# Reading a Binder Against RelE, Mutant by Mutant

How does a small protein hold a surface that is greasy in the middle and charged around the edge? That is the problem posed by RelE, the toxin of a bacterial toxin–antitoxin pair. The site offers a patch of oily side chains bordered by many acids and a few basic residues. A binder must fill the patch without burying stray charge, and answer the rim with charges of the opposite sign.

The binder here is a 70-residue minibinder. Every structure and outcome below comes from a prediction model, not from an experiment, and may not reflect real binding.

Target, RelE: MRIRVTKRADAHIEQAAIWWEQNRPLSPGALDEELAEAFTLLISQPAIGAPALNAETRGVRRVHLARVHYYLYYRVRGEQIEVLALWHTSRGTSPPV

Starting binder: SAEDILQFLAPTAARRYNRQNGSNATPDEVVEAVRRYKAENPGVTAGKLLSSHPDKVREAIDEYRAKMAQ

A model of the two together, with the target as the first chain:
């Protein structure tokens, strides 16, 4: 399985990384740690995420990065995991996926 | 694979390194620095290194860039 990150998702990850560095400086690697663990899991179990209710017909799933309070939205396309969004759990809206 | 995780994490690690050090390291430089570090330190994975050992990643990038500057 290969991992492909959309430009939108990459921007979300950068924004989260900046926030984490500014607001949780005592845990500088926490976001990276959660992302690495999520991808390790997704490579072996690509269907483990929950269907994203507003995008389930497009095959979109999400996993909860509970320690950092984000959802990672993704889709499996053949042998690729396409990362679509990183979205804070406190937001009342769904990402544009 | 472990290589896919490294390729994924390298952009985030490069941007963090650059913000913390006022630098312009590329994701490819991070990939190569991590590969060199792993060659000298068997038993460490790229994912673990990038996520849990940011000081070692910084040292690996600094060493690689210093070597390439010569």
């Amino acid at each position: 399985m290969r991992i492909r990150v959309t430009k939108r998702a990459d921007a979300h990850i950068e924004q989260a990384a900046i926030w984490w560095e500014q607001n949780r400086p005592l845990s500088p690697g926490a976001l990276d740690e959660e992302l690495a663990e999520a991808f390790t899991l997704l490579i072996s179990q690509p269907a483990i995420g929950a269907p994203a209710l507003n995008a389930e017909t497009r095959g979109v799933r999400r996993v909860h990065l509970a320690r950092v309070h984000y959802y990672l939205y993704y889709r499996v396309r053949g042998e690729q995991i396409e990362v679509l969004a990183l979205w804070h759990t406190s937001r009342g809206t769904s990402p544009p996926v | 694979s472990a290589e896919d995780i490294l390729q994924f994490l390298a952009p985030t690690a490069a941007r963090r390194y650059n913000r913390q050090n006022g630098s312009n390291a590329t994701p490819d430089e991070v990939v190569e620095a991590v590969r060199r570090y792993k060659a000298e330190n068997p038993g460490v994975t790229a994912g673990k290194l990038l996520s849990s050992h940011p000081d070692k990643v910084r040292e690996a990038i600094d060493e690689y860039r210093a070597k390439m500057a010569q």

Each mutant is built on the running best, which at first is the starting binder. A mutant that does better takes its place, and otherwise the running best stays.

## 1. Positions 1, 9, 15 and 16

What should p.Ser1Gln/p.Leu9Ala/p.Arg15Asn/p.Arg16Gln do? Binder Ser1, in the leading loop, only grazes target Ile43. The other three sit on helix 1. Leu9 lies near Asp32, Leu35 and Ala36, Arg15 forms salt bridges with Asp10 and Glu14, and Arg16 pairs with Asp32 and rests against Glu21.

The mutant is less likely to bind, by the model, and the running best stays. The model settles on no dependable placement, so there are no new contacts to read. A likely reason is charge: asparagine and glutamine are neutral and cannot replace arginine's salt bridges to the target's acids.

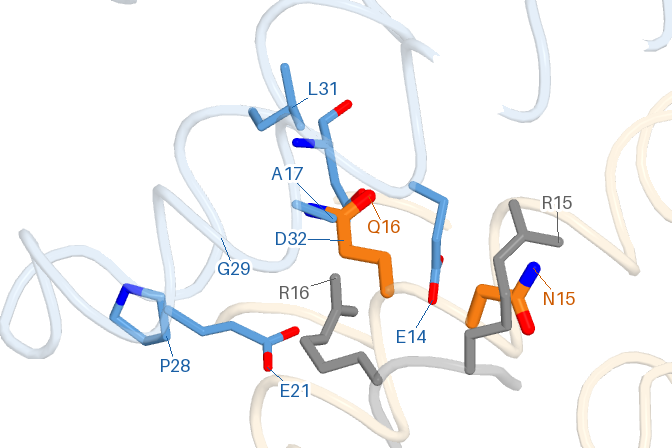
Close-up of p.Arg16Gln and p.Arg15Asn laid onto the earlier pose, with old side chains gray, new ones orange and target residues, including Glu14, Glu21 and Asp32, blue. Here and below, any dashes link polar atoms that lie close in one sampled model; some don't hold up in repeat predictions, and the text doesn't count them.

## 2. Positions 4, 15, 19 and 51

Now consider p.Asp4Met/p.Arg15Asn/p.Arg19Leu/p.Ser51Asp. On helix 1, binder Asp4 skims target Met1, Arg2 and Ile3, Arg15 holds Asp10 and Glu14, and Arg19 bridges Glu14 and Glu21 while touching Ile18. Ser51, in a loop, sits against Asp32 and Glu33. Can the interface absorb all four mutations?

By the model, this one is also less likely to bind than the running best, which is kept. Again the predicted placement is too uncertain to give contacts. The charge balance probably matters: two positive charges leave an acidic rim, and a negative one arrives beside two acids.

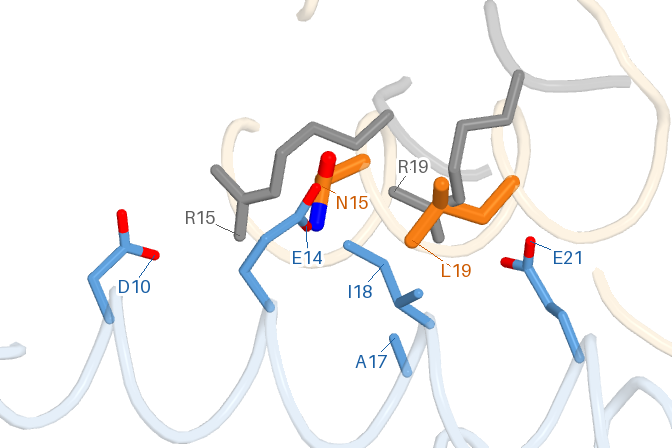
Close-up of p.Arg19Leu and p.Arg15Asn laid onto the earlier pose, with target Asp10, Glu14, Ile18 and Glu21.

## 3. Positions 4 and 12

What if helix 1 takes p.Asp4Glu/p.Thr12Met? Binder Asp4 lightly touches target Met1, Arg2 and Ile3, and Thr12 lies close to Ile13 and Asp32 without much grip.

This mutant is more likely to bind, by the model, and becomes the running best. Glu4 now rests on Arg2 and its side chain hydrogen-bonds the backbone of Ile3. Met12 reaches Ile13, Leu31, Asp32 and Leu35. Methionine is larger and greasier than threonine, which plausibly suits this oily stretch, though the two mutations are not separated.

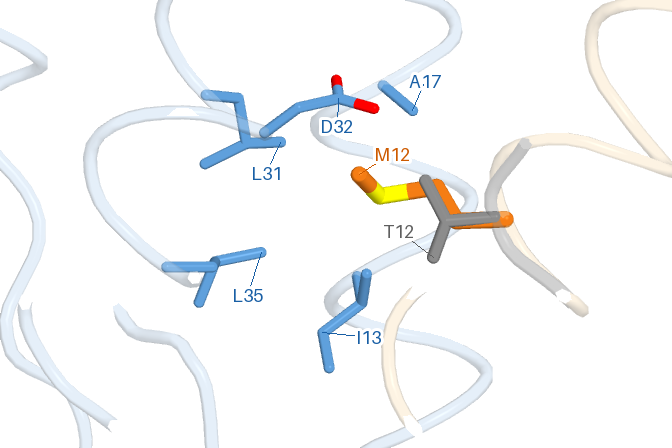
Close-up of p.Thr12Met, with target Ile13, Leu31, Asp32 and Leu35.

## 4. Positions 8 and 19

Is a smaller greasy residue enough at position 8? The mutant is p.Phe8Val/p.Arg19Gln, both on helix 1. Binder Phe8 fills a space among target Ile3, Val5, Ile13, Leu35 and Phe39, while Arg19 bridges Glu14 and Glu21.

The model rates it less likely to bind, so the running best does not change. Val8 keeps only Ile3 and Phe39, and Gln19 just brushes Glu14. Leu9 gains Ala36 and Phe39, but Arg15 loses its salt bridge to Glu14, Arg16 its contact with Glu21, and Lys48 its salt bridge to Glu33. Valine is probably too small to fill phenylalanine's place, although the loss of Arg19's charge may count as well.

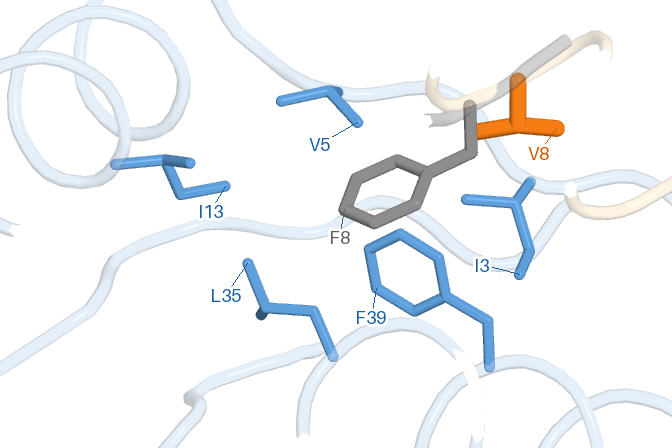
Close-up of p.Phe8Val, with target Ile3, Val5, Ile13, Leu35 and Phe39.

## 5. Positions 1 and 50

Do residues at the margin matter? In p.Ser1Asn/p.Leu50Ala, both sites are in loops: binder Ser1 skims target Ile43, and Leu50 skims Asp32.

This mutant is less likely to bind, by the model, and is set aside. Neither new residue keeps a lasting contact. Leu9 gains Leu35 and Ala36, and Gly47 gains a backbone hydrogen bond to Asp32, but Glu4 loses its hydrogen bond to Ile3 and Phe8 loses Ile13 and Leu35. Why such marginal mutations would disturb helix 1 is not clear from the contacts.

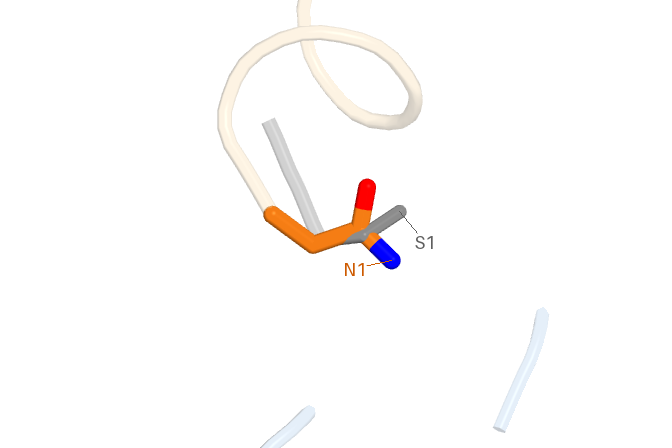
Close-up of p.Ser1Asn, with no target residue close enough to be drawn.

## 6. Positions 8 and 9

What does p.Phe8Met/p.Leu9Lys do to the middle of helix 1? Binder Phe8 touches target Ile3, Val5, Ile13, Leu35 and Phe39. Its neighbor Leu9 lies near Asp32, Leu35 and Ala36.

The mutant is far less likely to bind, by the model, and the running best holds. No reliable placement emerges. Lysine's charge is probably a poor match for the greasy part of this surface, but methionine arrives with it, so the blame cannot be divided.

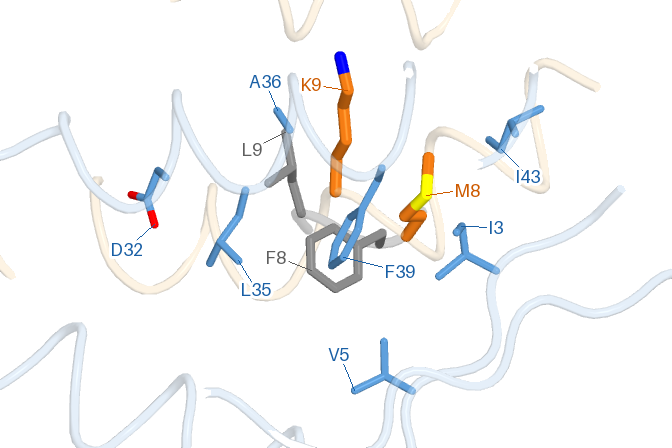
Close-up of p.Phe8Met and p.Leu9Lys, with target Ile3, Val5, Leu35, Ala36 and Phe39.

## 7. Positions 4 and 62

Would a shorter acid serve as well? The mutant p.Glu4Asp/p.Asp62Arg restores the starting residue at position 4 on helix 1, where binder Glu4 holds target Arg2 and the backbone of Ile3. Asp62, on helix 4, has no lasting contact with the target.

By the model, binding becomes less likely, and Glu4 remains in the running best. Asp4 now only grazes Ile43, Arg62 touches nothing steadily, and Lys48 loses its salt bridge to Glu33. Aspartate is shorter than glutamate, which may cost it reach in this pose, but the pair leaves the cause open.

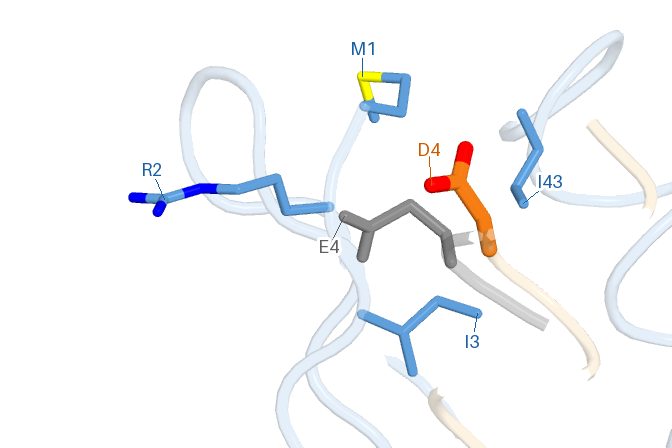
Close-up of p.Glu4Asp, with target Met1, Arg2, Ile3 and Ile43.

## 8. Positions 8 and 50

If phenylalanine fills a greasy space, could a bigger aromatic fill it better? In p.Phe8Trp/p.Leu50Asn, binder Phe8 gives up its place among target Ile3, Val5, Ile13, Leu35 and Phe39, and loop residue Leu50 its slight touch on Asp32.

The model finds this mutant far less likely to bind, and the running best carries on. Its placement is unreliable, so no contacts can be compared. Tryptophan may simply be too large for the space, though Asn50 changes at the same time.

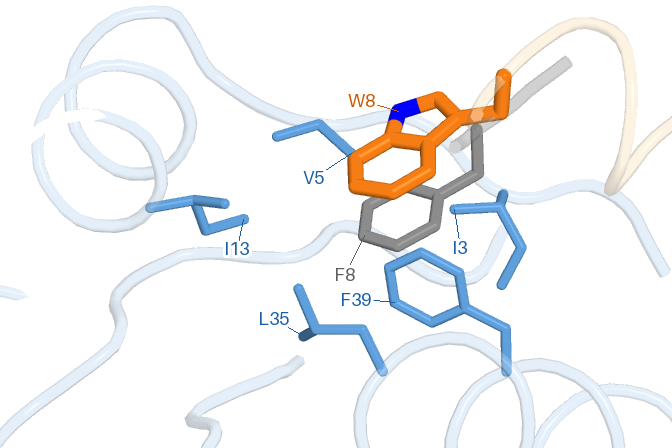
Close-up of p.Phe8Trp, with target Ile3, Val5, Ile13, Leu35 and Phe39.

## 9. Positions 4, 5, 8 and 15

How much of helix 1 can change at once? The mutant is p.Glu4Asp/p.Ile5Met/p.Phe8Glu/p.Arg15Gln. Binder Glu4 holds target Arg2 and Ile3, Ile5 sits against Ala36, Phe39, Thr40 and Ile43, Phe8 fills the greasy patch, and Arg15 pairs with Asp10 and Glu14.

It is far less likely to bind, by the model, and nothing is carried forward. The predicted pose is again too uncertain to read. A negative charge at position 8, among oily side chains, is a likely contributor, but four mutations share the result.

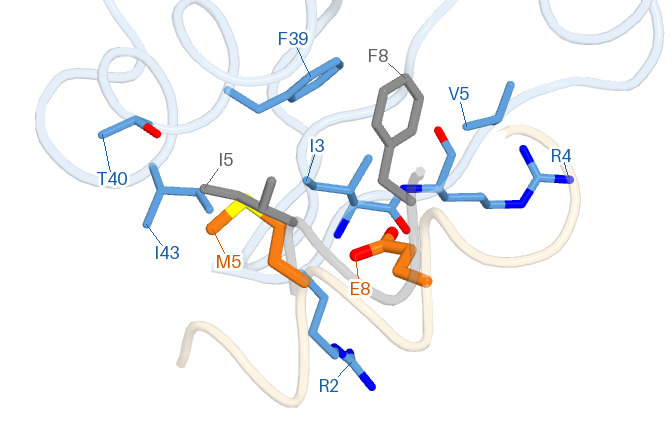
Close-up of p.Ile5Met and p.Phe8Glu laid onto the earlier pose, with target Ile3, Val5, Phe39, Thr40 and Ile43.

## 10. Positions 4 and 11

What if p.Glu4Asp comes with a different partner, as p.Glu4Asp/p.Pro11Ser? Binder Glu4 touches target Arg2 and bonds to the backbone of Ile3. Pro11, also on helix 1, has no steady contact.

This mutant is far more likely to bind, by the model, and becomes the running best. Asp4 forms a salt bridge with Arg2, hydrogen-bonds the backbone of Ile3 and rests on both. Ser11 still touches nothing steadily. Elsewhere Ser1 gains a backbone-to-backbone hydrogen bond with Met1, Leu9 gains Ala36 and Ser52 bonds to Glu33, while Ile5 loses Ala36, Phe8 loses Ile3 and Arg16 loses its contact with Glu21. Opposite charges suit Asp4 and Arg2, but the credit stays with the pair.

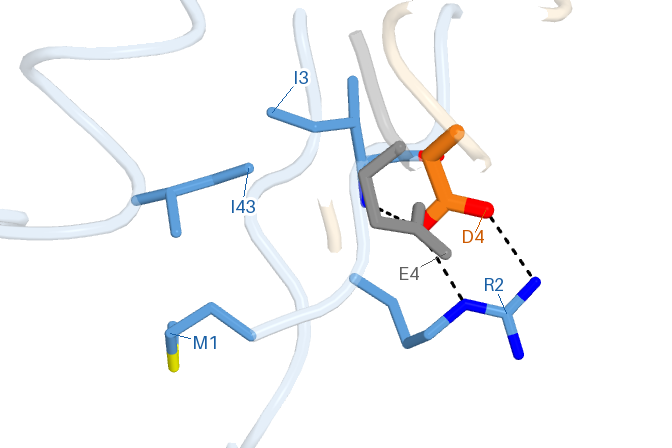
Close-up of p.Glu4Asp, with target Met1, Arg2, Ile3 and Ile43.

## 11. Positions 1 and 50

How sensitive are the loops now? In p.Ser1Thr/p.Leu50Gln, binder Ser1 shares a backbone-to-backbone hydrogen bond with target Met1, and Leu50 passes close to Asp32.

The model makes this mutant far less likely to bind, and the running best stays. Yet Thr1 keeps the bond to Met1, and Gln50 still only skims Asp32. The one recorded loss is Ser52's hydrogen bond to Glu33, which hardly explains so large a drop.

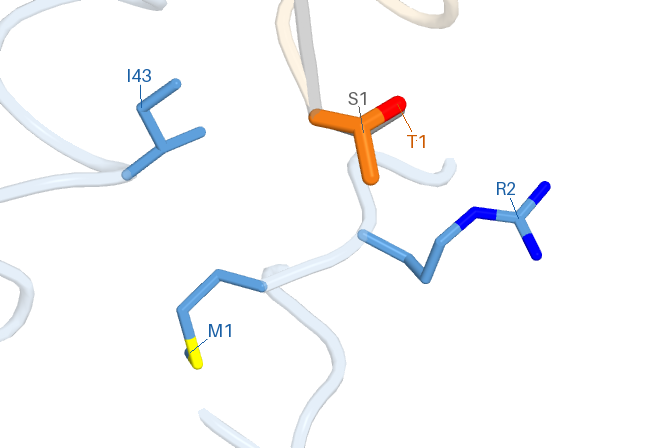
Close-up of p.Ser1Thr, with target Met1, Arg2 and Ile43.

## 12. Positions 4 and 12

Can aromatic residues take over two places on helix 1? The mutant is p.Asp4Phe/p.Met12Tyr. Binder Asp4 pairs with target Arg2 and bonds to Ile3, and Met12 rests on Ile13, Leu31, Asp32 and Leu35.

It is less likely to bind, by the model, so both original residues stay. Phe4 lies against Ile3 and Phe39. Tyr12 hydrogen-bonds Asp10 and touches Ile13 and Glu14, but no longer reaches Leu31 or Leu35. Ile5 gains Ala36 and Leu9 gains Asp32, while Ser1 loses its bond to Met1 and Phe8 loses Val5. Phenylalanine has no charge to offer Arg2, which may be part of the cost.

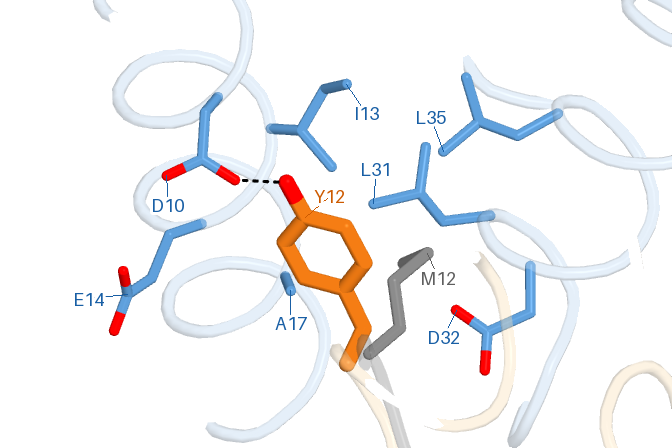
Close-up of p.Met12Tyr, with target Asp10, Ile13, Glu14, Leu31 and Leu35.

## 13. Positions 4, 16, 50 and 54

What follows from p.Asp4Lys/p.Arg16Tyr/p.Leu50Asn/p.Pro54Ala? On helix 1, binder Asp4 pairs with target Arg2 and Arg16 with Asp32. Leu50, in a loop, skims Asp32, and Pro54, on helix 4, rests on Pro28 and Gly29.

Binding is far less likely, by the model, and the running best is unchanged. The pose cannot be trusted enough to list contacts. Lys4 would bring a positive charge toward the positive Arg2, a probable handicap among four simultaneous mutations.

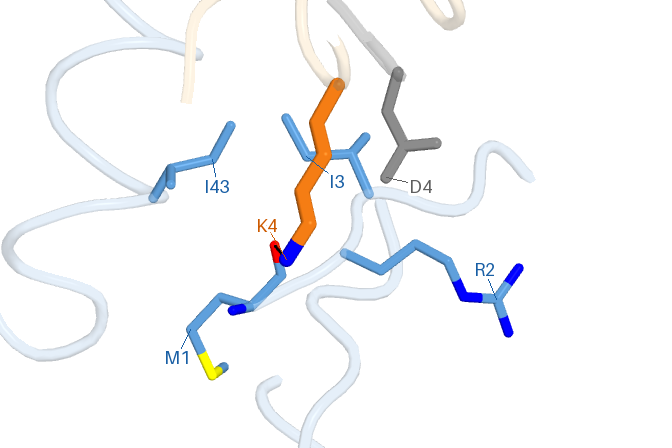
Close-up of p.Asp4Lys, with target Met1, Arg2, Ile3 and Ile43.

## 14. Positions 6, 30, 44 and 49

Can residues away from the contacts make a difference? The mutant is p.Leu6Arg/p.Val30Lys/p.Val44Ser/p.Leu49Tyr. These binder residues sit on helix 1, helix 2, a loop and helix 3, and none has a steady contact with the target.

The mutant is more likely to bind, by the model, and becomes the running best. Tyr49 hydrogen-bonds target Thr40, Ser44 brushes Glu33, and Arg6 and Lys30 still touch nothing. Ile5 exchanges Thr40 for Ile3, Arg16 regains Glu21 and Thr45 gains a backbone hydrogen bond to Glu33, while Ser52 loses its bond to Glu33 and Pro54 its contact with Pro28. Tyrosine's polar group, absent in leucine, may help, but the four are not tested apart.

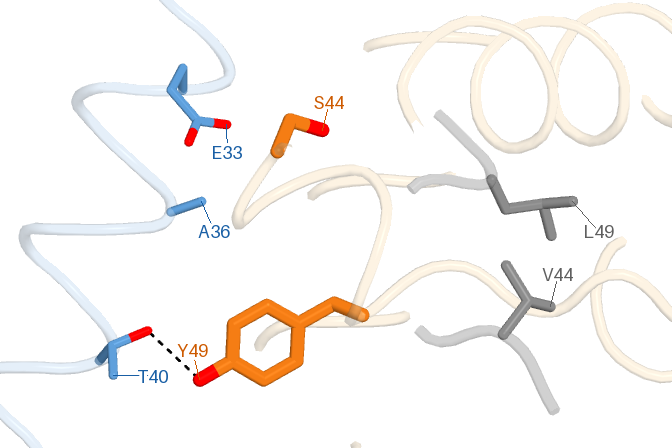
Close-up of p.Leu49Tyr and p.Val44Ser, the old binder laid onto the new pose, with target Glu33, Ala36 and Thr40.

## 15. Positions 5 and 45

Will more modest swaps be tolerated, as in p.Ile5Val/p.Thr45Met? Binder Ile5, on helix 1, sits against target Ile3, Phe39 and Ile43. Thr45, on helix 3, hydrogen-bonds Glu33, through its backbone among others, and touches Ala36 and Glu37.

By the model, the mutant is far less likely to bind, and the running best remains. Val5 keeps only Phe39. Met45 touches Ala36 and Thr40 but has no hydrogen bond to Glu33, and Met12 loses Leu31. Valine's smaller size probably explains its shorter list of contacts, though not how the loss divides between the two sites.

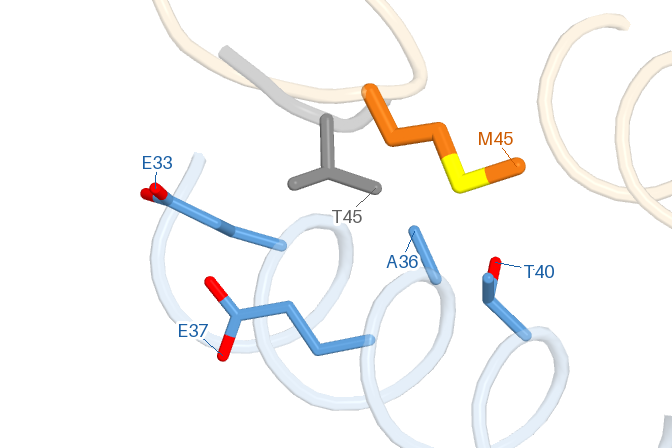
Close-up of p.Thr45Met, with target Glu33, Ala36, Glu37 and Thr40.

## 16. Positions 46 and 70

Is there room for a slightly larger residue on helix 3? In p.Ala46Val/p.Gln70Gly, binder Ala46 rests on target Asp32 and makes a backbone hydrogen bond to Glu33. Gln70, in the closing loop, makes a backbone hydrogen bond to Lys7.

This mutant is far less likely to bind, by the model, and is not kept. Val46 holds both earlier contacts and also touches Glu33, whereas Gly70 has no steady contact. The bond to Lys7 is the visible loss, but the contacts do not show whether it accounts for the size of the drop.

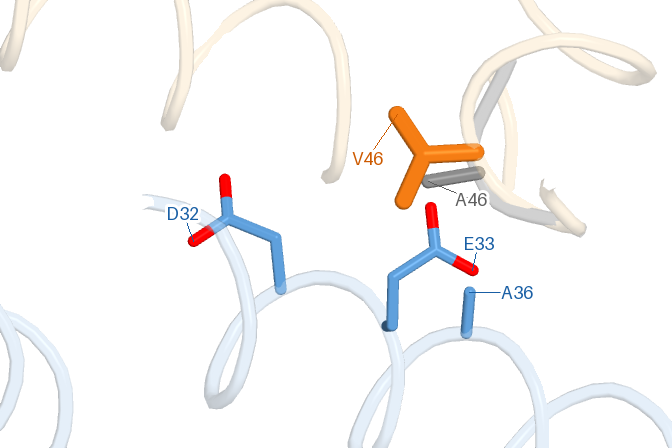
Close-up of p.Ala46Val, with target Asp32, Glu33 and Ala36.

## The overall best

The overall best is the mutant from section 14, predicted far more likely to bind than the starting binder. It differs from the start by p.Leu6Arg, p.Pro11Ser, p.Thr12Met, p.Val30Lys, p.Val44Ser and p.Leu49Tyr. Position 4 went to glutamate and back to aspartate.

Final binder: SAEDIRQFLASMAARRYNRQNGSNATPDEKVEAVRRYKAENPGSTAGKYLSSHPDKVREAIDEYRAKMAQ

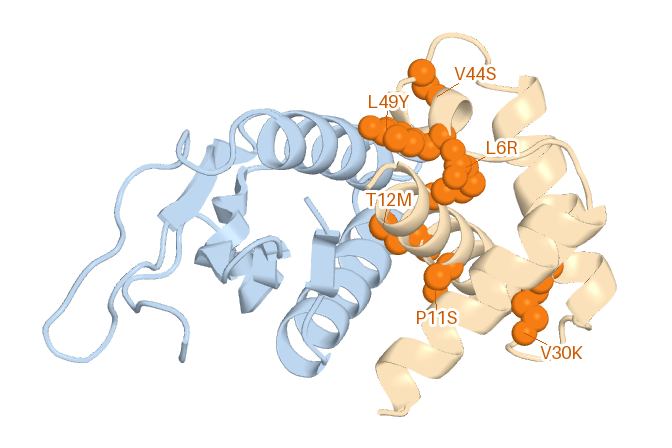
The whole final complex, with the target pale blue, the binder pale orange and the side chains that differ from the start shown as orange spheres.

## What this target wants from a binder

Helix 1 carries most of the interface. For the greasy patch, the predictions favor phenylalanine at position 8: valine, methionine, tryptophan and glutamate all do worse there, though always alongside other mutations. They also favor isoleucine at 5, leucine at 9 and methionine at 12, with the same caution.

For the acidic rim, they favor arginine at 15, 16 and 19, facing target Asp10, Glu14, Glu21 and Asp32. Every neutral replacement tried there belongs to a mutant that does worse. Position 4 faces Arg2 and appears to want an acid. Glutamate and aspartate both occur in improved mutants, but aspartate also occurs in poorer ones, so its partners matter.

On helix 3, the predictions favor keeping Thr45 and Ala46 near Glu33, and Tyr49 near Thr40 is a promising but unisolated addition. The loop positions 1 and 50 are poorly explained: every change there accompanies a worse result, even when contacts barely move.

What the predictions advise against is charge inside the greasy patch, neutral residues where arginine meets acid, and a positive charge facing Arg2. Since nearly every lesson comes from combined mutations, single mutations would be the natural next test.